Interviewer: The target is a helix-turn-helix transcriptional regulator from Prevotella, possibly one domain of it: MSRNENRKQIGKLLSHKREEKGITIEQLAIKTGLSETNLKRIEEGRYNIGVDMLMNIINALETKILLV

The starting antibody Fv, numbered sequentially along each chain, is: VH: EVQLVQSGAEVKKPGESLKISCKGSGYTFTSYAVSWVRQMPGKGLEWMGFIHSGLDVINYAPSFQGQVTISADKSISTAYLQWSSLKASDTAMYYCARGGRLGGQYTMTSWGQGTLVTVSS VL: DIQMTQSPSSLSASVGDRVTITCRASQSIFDELAWYQQKPGKAPKLLIYAASSLQSGVPSRFSGSGSGTDFTLTISSLQPEDFATYYCQQEIIVPSTFGQGTKVEIK

Modelled complex:
């Protein structure tokens, strides 16, 4: 799986969880300290985030990463 | 018209406490972050942190974490910056600024007039 | 944290001159950069957001350009009221950071 495909896959999971919890892009951006525009890039797979930023988003969504 | 009106200038001694205020009007206070910005005499602008009172989110720049407290009272549309024990190095102009829809919450579209804090023996 | 470096630190110019101020980010911020003007004793004023978008009420002689790490503020024909200090700011992530400023002085 290419680097672009990995980012898109993770971005979709984050977007779906955010929508599931009824959290807007603006709200999540404020909670994570990201700009709305950059959060949109992340959800669309257009920004390479590190593990620390990924966990910030996961924690702001009050969810977990589970390896199956 | 969006307005941010800050409390007046302060002259203090080291070790004293201080709480300065920033009252917003002309907009829904709980929908926008308010940032605090320090400018030491003859120096540039330093972002200190923000509060988004509608979401109860407070963020501090690392160098200000634990050095100041940012808070708000939603019922009077007012943000606060406070010190428990002032140092001479806290002498500076302090601005509040509203973020917003334009450019995002970190773009400061409206500014208060500033509060000069002077800390000297 | 994202470091913002402005150049030059100061410059002297005459009314009517074209003035160019640069700002460099330590990592890509895409187009998420703002420019502010500050006159002595006054609060900063937003000029440009999103690298090139002109704030309402700002004269068209001000323009911004750039993306990624390198950005430019241009004043096409300097006016007497433009003598001030200019700051760039990245608007992509907290902690938000400003450049150190560029003072534009009368020659």
């Amino acid at each position: 799986m290419s680097r672009n495909e990995n980012r898109k896959q993770i971005g979709k999971l984050l977007s779906h969880k955010r929508e599931e919890k009824g959290i807007t892009i603006e709200q999540l951006a404020i909670k994570t300290g990201l700009s709305e525009t950059n959060l949109k890039r992340i959800e669309e797979g257009r920004y390479n985030i590190g593990v620390d930023m990924l966990m910030n988003i996961i924690n702001a969504l009050e969810t977990k990463i589970l390896l199956v | 018209e969006v307005q941010l009106v800050q409390s007046g200038a302060e002259v203090k001694k080291p070790g004293e406490s201080l709480k300065i205020s920033c009252k917003g009007s002309g907009y829904t206070f709980t929908s926008y972050a308010v940032s605090w910005v320090r400018q030491m005499p003859g120096k540039g602008l330093e972002w200190m942190g923000f509060i988004h009172s509608g979401l109860d989110v407070i963020n501090y720049a690392p160098s200000f974490q634990g050095q100041v407290t940012i808070s708000a009272d939603k019922s009077i549309s007012t943000a606060y910056l406070q010190w428990s024990s002032l140092k001479a190095s806290d002498t500076a102009m302090y601005y509040c600024a509203r973020g917003g829809r334009l450019g995002g919450q970190y773009t400061m579209t409206s500014w208060g007039q500033g509060t000069l804090v002077t800390v000297s023996s | 944290d994202i470091q913002m470096t402005q150049s030059p630190s100061s410059l002297s110019a005459s009314v009517g001159d074209r003035v160019t101020i640069t700002c460099r980010a330590s990592q890509s911020i895409f187009d998420e950069l703002a420019w502010y003007q500050q006159k002595p004793g006054k609060a900063p004023k937003l000029l440009i957001y999103a690298a090139s978008s002109l704030q309402s009420g700002v004269p068209s002689r001000f323009s911004g350009s750039g993306s990624g790490t390198d950005f430019t503020l241009t004043i096409s024909s300097l006016q007497p009221e433009d003598f001030a200090t200019y700051y760039c700011q990245q608007e992509i992530i907290v902690p938000s950071t400003f450049g150190q400023g560029t003072k534009v002085e009368i020659k």

Designer: Every structure and binding effect discussed here is predicted by computation, not measured.

Interviewer: What do heavy-chain H52V and light-chain I93L do together?

Designer: The mutant ranks far worse than the start. Originally, H52 in CDR-H2 rests against target I30, and I93 in CDR-L3 against target L34 and M53. The mutant has no reliable pose, so neither change can be singled out.

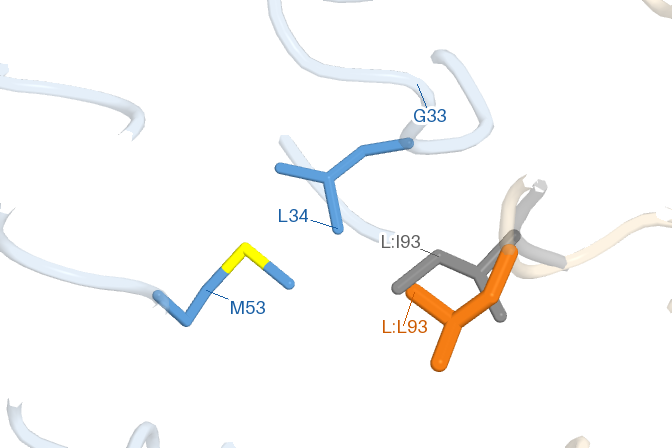
Light-chain I93L, overlaid on the earlier pose near target G33, L34 and M53, with the old side chain gray, the new one orange and the target blue. In every panel, a dashed line is a polar contact in that particular model; the text goes by what most predictions agree on, which may be fewer bonds.

Interviewer: And light-chain E32D with V94I?

Designer: The predicted effect is negative. E32 in CDR-L1 hydrogen-bonds to target S35, touches T37 and forms a salt bridge with R41, while V94 in CDR-L3 makes a backbone hydrogen bond with target G33. Shortening one and enlarging the other leaves the pose uncertain.

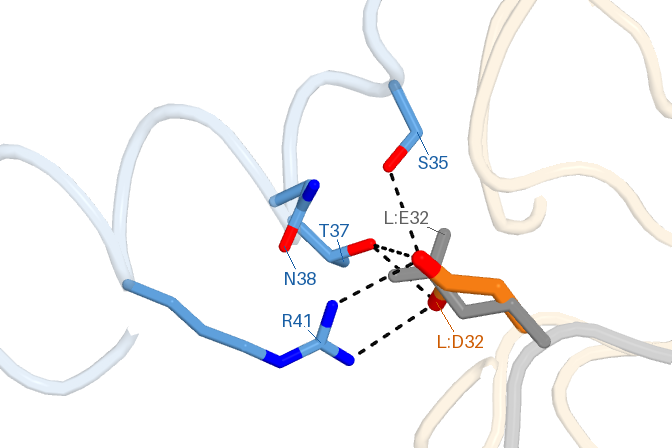
Light-chain E32D beside target S35, T37, N38 and R41.

Interviewer: What about light-chain V94A alone?

Designer: It is expected to be a stronger binder and becomes the working design. Alanine gives up valine's packing against target G33 but keeps the backbone bond, which may matter more. Heavy-chain Q105 gains a hydrogen bond to target L34's backbone, while heavy-chain Y106 loses L34 and R101 loses its salt bridge to target E26. These trades don't clearly explain the gain.

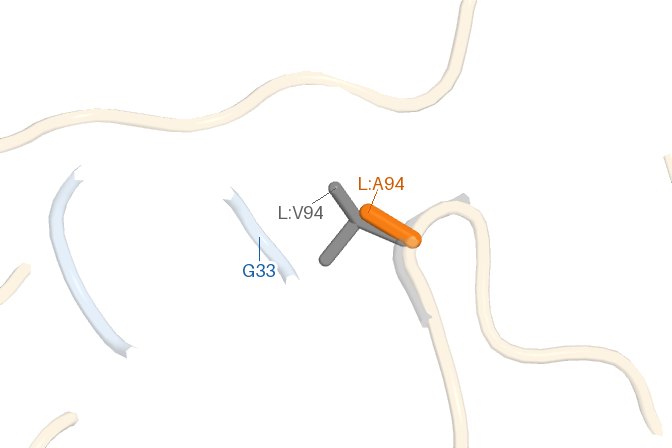
Light-chain V94A beside target G33.

Interviewer: Next comes heavy-chain G103S with light-chain E32Q and I93T.

Designer: That ranks far worse, with no dependable pose. G103 in CDR-H3 has a backbone bond with target E36 in the working design. Glutamine removes the charge facing target R41, and threonine offers L34 and M53 less hydrophobic surface. Any of the three could contribute.

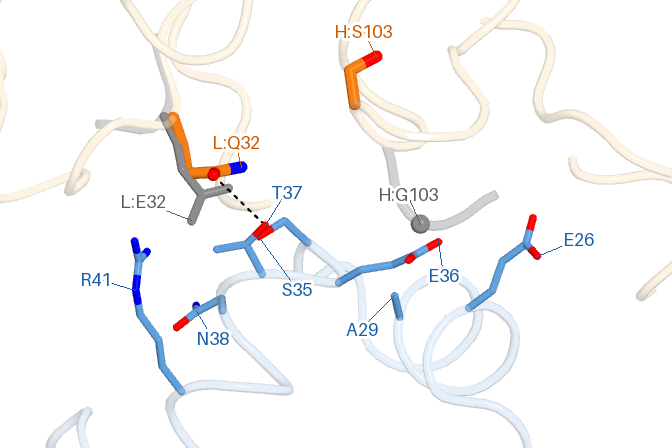
Light-chain E32Q and heavy-chain G103S, with target residues including S35, E36, T37 and R41.

Interviewer: How does heavy-chain G103K fare?

Designer: The predicted effect is neutral, so the working design stays. The backbone bond to target E36 disappears and lysine finds no steady partner, suggesting that bond is dispensable here.

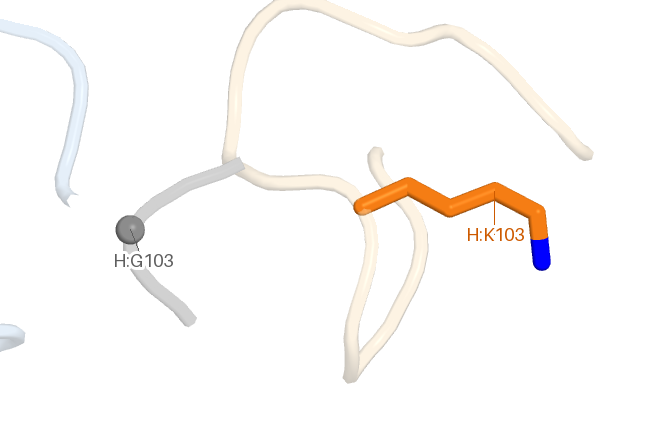
Heavy-chain G103K, with the old binder overlaid on the new pose and no target residue close enough to draw.

Interviewer: Suppose light-chain E32D is paired with I93Q?

Designer: A weaker binder is expected. Aspartate keeps the salt bridge to target R41 but loses S35 and T37. Glutamine still touches target L34, though not M53. Light-chain I92 gains a hydrogen bond from its backbone to target S35, apparently too little to compensate.

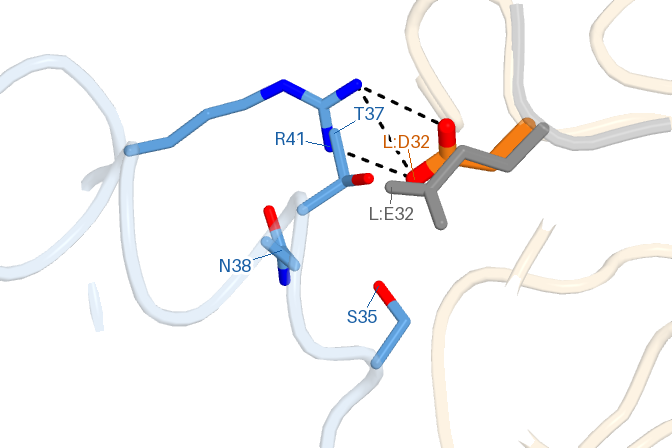
Light-chain E32D near target S35, T37, N38 and R41.

Interviewer: What happens with heavy-chain H52F and G103S plus light-chain A94F?

Designer: The predicted effect is strongly negative. H52 had met target I30, while G103 and A94 made backbone bonds with target E36 and G33. All three grow, so crowding is plausible, but without a trustworthy pose that remains a guess.

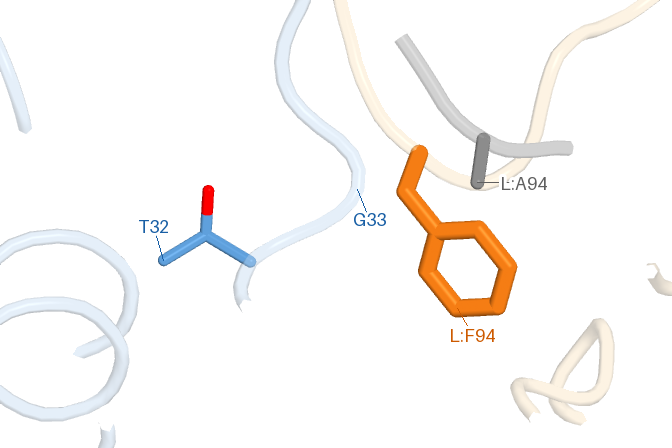
Light-chain A94F beside target T32 and G33.

Interviewer: And light-chain E32D by itself?

Designer: It ranks worse. Aspartate retains the salt bridge to target R41 and hydrogen-bonds to T37, but loses the S35 bond and the packing against T37 and R41. Light-chain I92 again gains a bond to S35. Since the charge is unchanged, glutamate's extra reach seems to matter, and its loss may also account for the earlier pairs containing E32D.

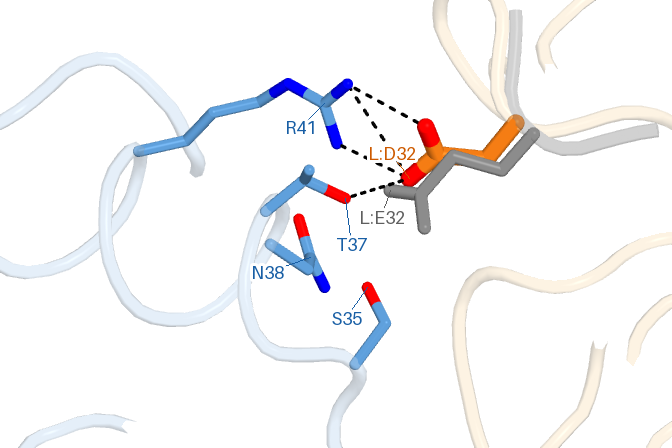
Light-chain E32D with target S35, T37, N38 and R41.

Interviewer: How about heavy-chain R101V and Q105W with light-chain E91S?

Designer: This mutant is expected to be a much weaker binder. Beforehand, R101 has no steady contact, E91 only grazes target S35, and Q105 touches target I30 and bonds to L34's backbone. Tryptophan might not fit there, but the pose is too uncertain to separate the changes.

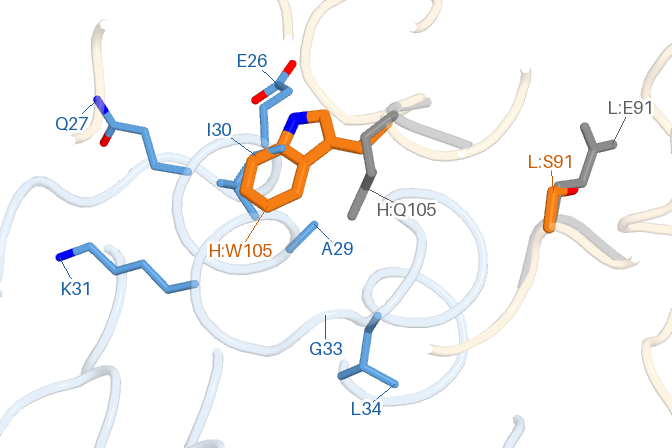
Heavy-chain Q105W and light-chain E91S, overlaid on the earlier pose, with target residues including I30, G33 and L34.

Interviewer: What does heavy-chain Y32H do?

Designer: It ranks about the same and isn't kept. Neither ring at this CDR-H1 position makes steady contact with the target.

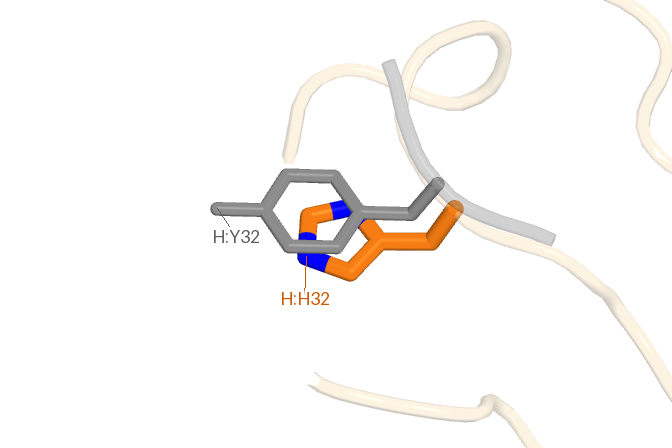
Heavy-chain Y32H, with no target residue near enough to draw.

Interviewer: And light-chain A94T?

Designer: The predicted effect is negligible, so alanine stays. Threonine preserves the backbone bond with target G33 and adds packing against it. Being roughly valine's size, it suggests that smallness alone doesn't explain alanine's earlier advantage.

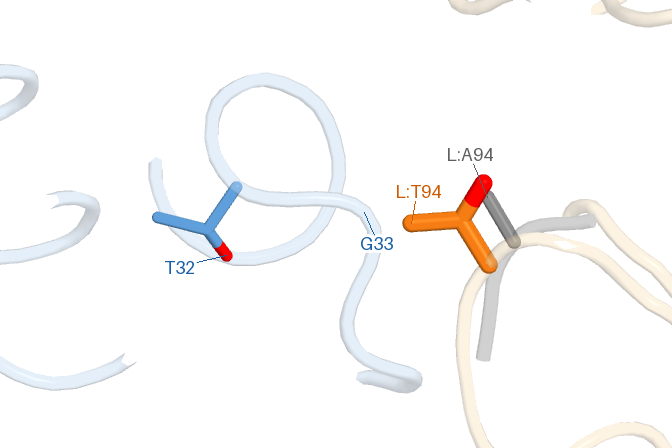
Light-chain A94T beside target T32 and G33.

Interviewer: What comes of heavy-chain S53A with light-chain E91L and I93Q?

Designer: The mutant ranks better, and all three changes enter the working design. Heavy-chain position 53 stays free of steady contact, leucine skims target S35 as glutamate did, and glutamine keeps target L34 while losing M53. The contacts don't explain the improvement. Removing a possibly sheltered charge at light-chain 91 might help, but that change is never isolated.

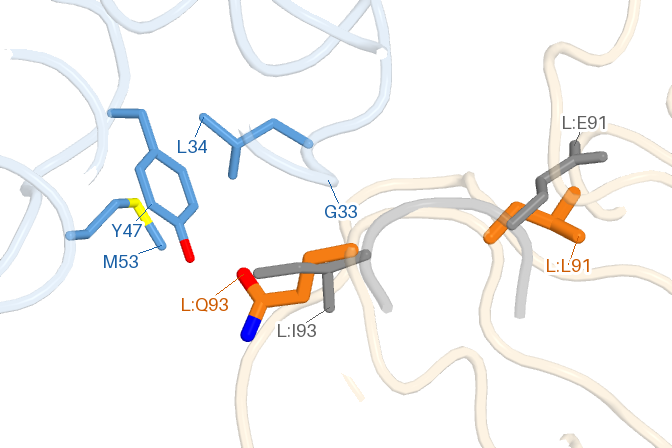
Light-chain I93Q and E91L, with target G33, L34, Y47 and M53.

Interviewer: Now heavy-chain L55K with light-chain I92L?

Designer: A far weaker binder is expected, and its placement is unreliable. L55 in CDR-H2 had lain against target Q27 and I30, while I92 touched target N38 and made a backbone bond with S35. A charge beside hydrophobic I30 could be costly, as could the altered branching at 92.

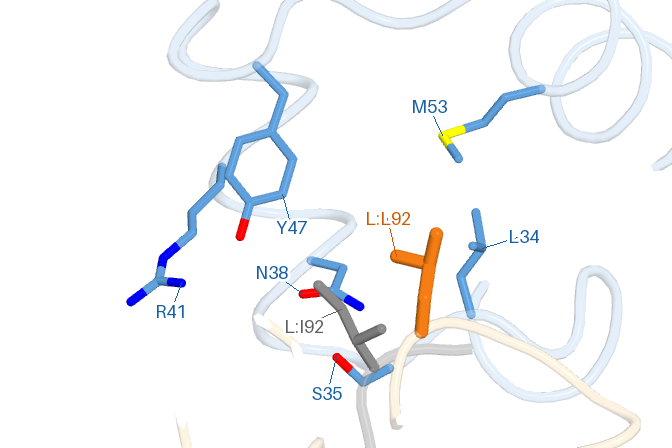
Light-chain I92L, with target residues including S35, N38 and R41.

Interviewer: What about heavy-chain A33P and M108L?

Designer: The predicted effect is positive, and both join the working design. Proline in CDR-H1 meets target I30, where alanine had no steady contact; position 108 has none before or after. CDR-H3 also rearranges. R101 gains contact with target E26 and a salt bridge to E36, and G103's backbone bonds to T37. Meanwhile Q105 leaves target I30 and L34, and Y106 loses its bond to G33. Either change could drive this.

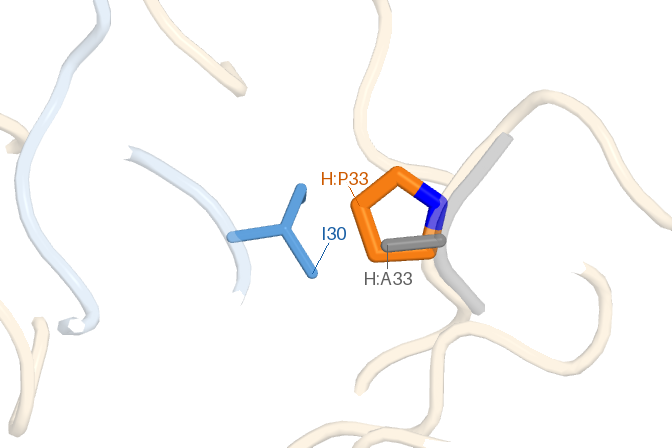
Heavy-chain A33P beside target I30.

Interviewer: How does heavy-chain Y106M compare?

Designer: It ranks worse. Tyrosine now lies against target I30 and E36 and hydrogen-bonds to E36, whereas methionine, lacking the ring and hydroxyl, touches only G33. Heavy-chain Q105 returns to target I30 and L34 and bonds to A29, but the newly gained R101 and G103 contacts vanish. Tyrosine may hold the loop in its new arrangement.

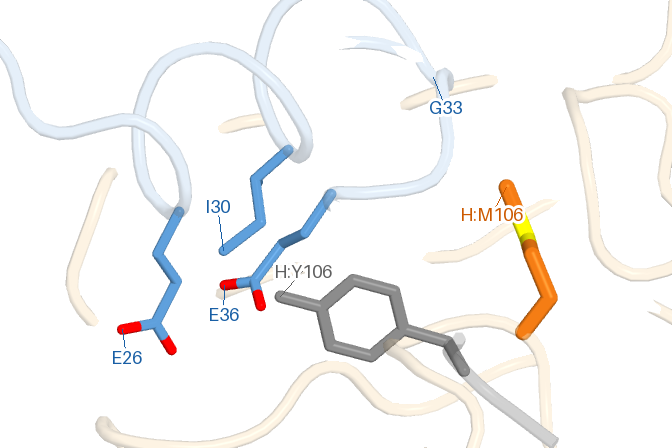
Heavy-chain Y106M with target E26, I30, G33 and E36.

Interviewer: And heavy-chain Q105L?

Designer: This is expected to be a weaker binder. Glutamine only brushes target S35 and T37, while leucine settles against A29 and I30. Heavy-chain Y106 shifts to target G33, and the same R101 and G103 contacts are lost. The added hydrophobic contact seems to pull CDR-H3 out of a more favorable arrangement.

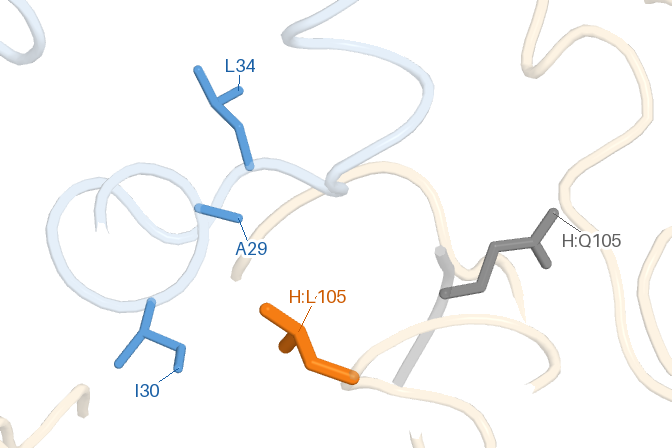
Heavy-chain Q105L, with the old binder overlaid on the new pose, near target A29, I30 and L34.

Interviewer: Which design is best overall?

Designer: The one carrying heavy-chain A33P, S53A and M108L with light-chain E91L, I93Q and V94A. It ranks far better than the start, and its interface is confidently predicted: VH: EVQLVQSGAEVKKPGESLKISCKGSGYTFTSYPVSWVRQMPGKGLEWMGFIHAGLDVINYAPSFQGQVTISADKSISTAYLQWSSLKASDTAMYYCARGGRLGGQYTLTSWGQGTLVTVSS VL: DIQMTQSPSSLSASVGDRVTITCRASQSIFDELAWYQQKPGKAPKLLIYAASSLQSGVPSRFSGSGSGTDFTLTISSLQPEDFATYYCQQLIQAPSTFGQGTKVEIK

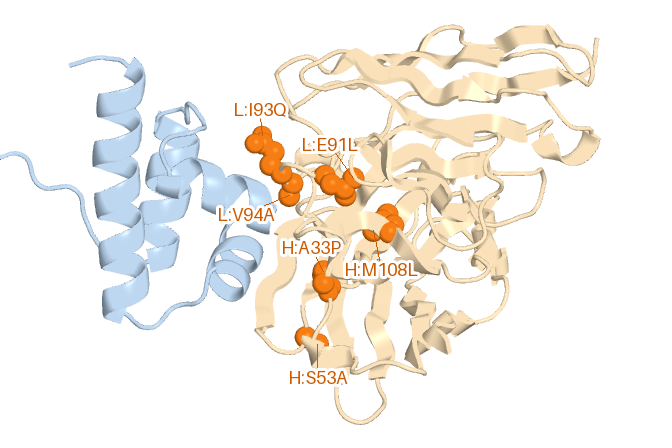
The final complex, with the target pale blue, the binder pale orange and side chains that differ from the start as orange spheres.

Interviewer: So what does this target want from a binder?

Designer: The predictions favor surrounding target I30 with rings and hydrophobic side chains: heavy-chain P33, F50, H52, L55, V57 and Y106. Target E26 and E36 suit a positive partner, heavy-chain R101, with Y106 also bonding to E36 and the backbones of G103 and G104 meeting the E36–T37 stretch.

Target R41 suits acids at light-chain 31 and 32, the latter long enough to reach S35, with light-chain F30 against R41 and Y47. The target's G33–S35 loop takes backbone bonds from light-chain 92 and 94, with alanine or threonine favored at 94.

The predictions argue against shortening light-chain E32, swapping heavy-chain Y106 for methionine or putting leucine at heavy-chain 105. Bulk at light-chain 94 and charge at heavy-chain 55 are also suspect, though they appear only alongside other changes.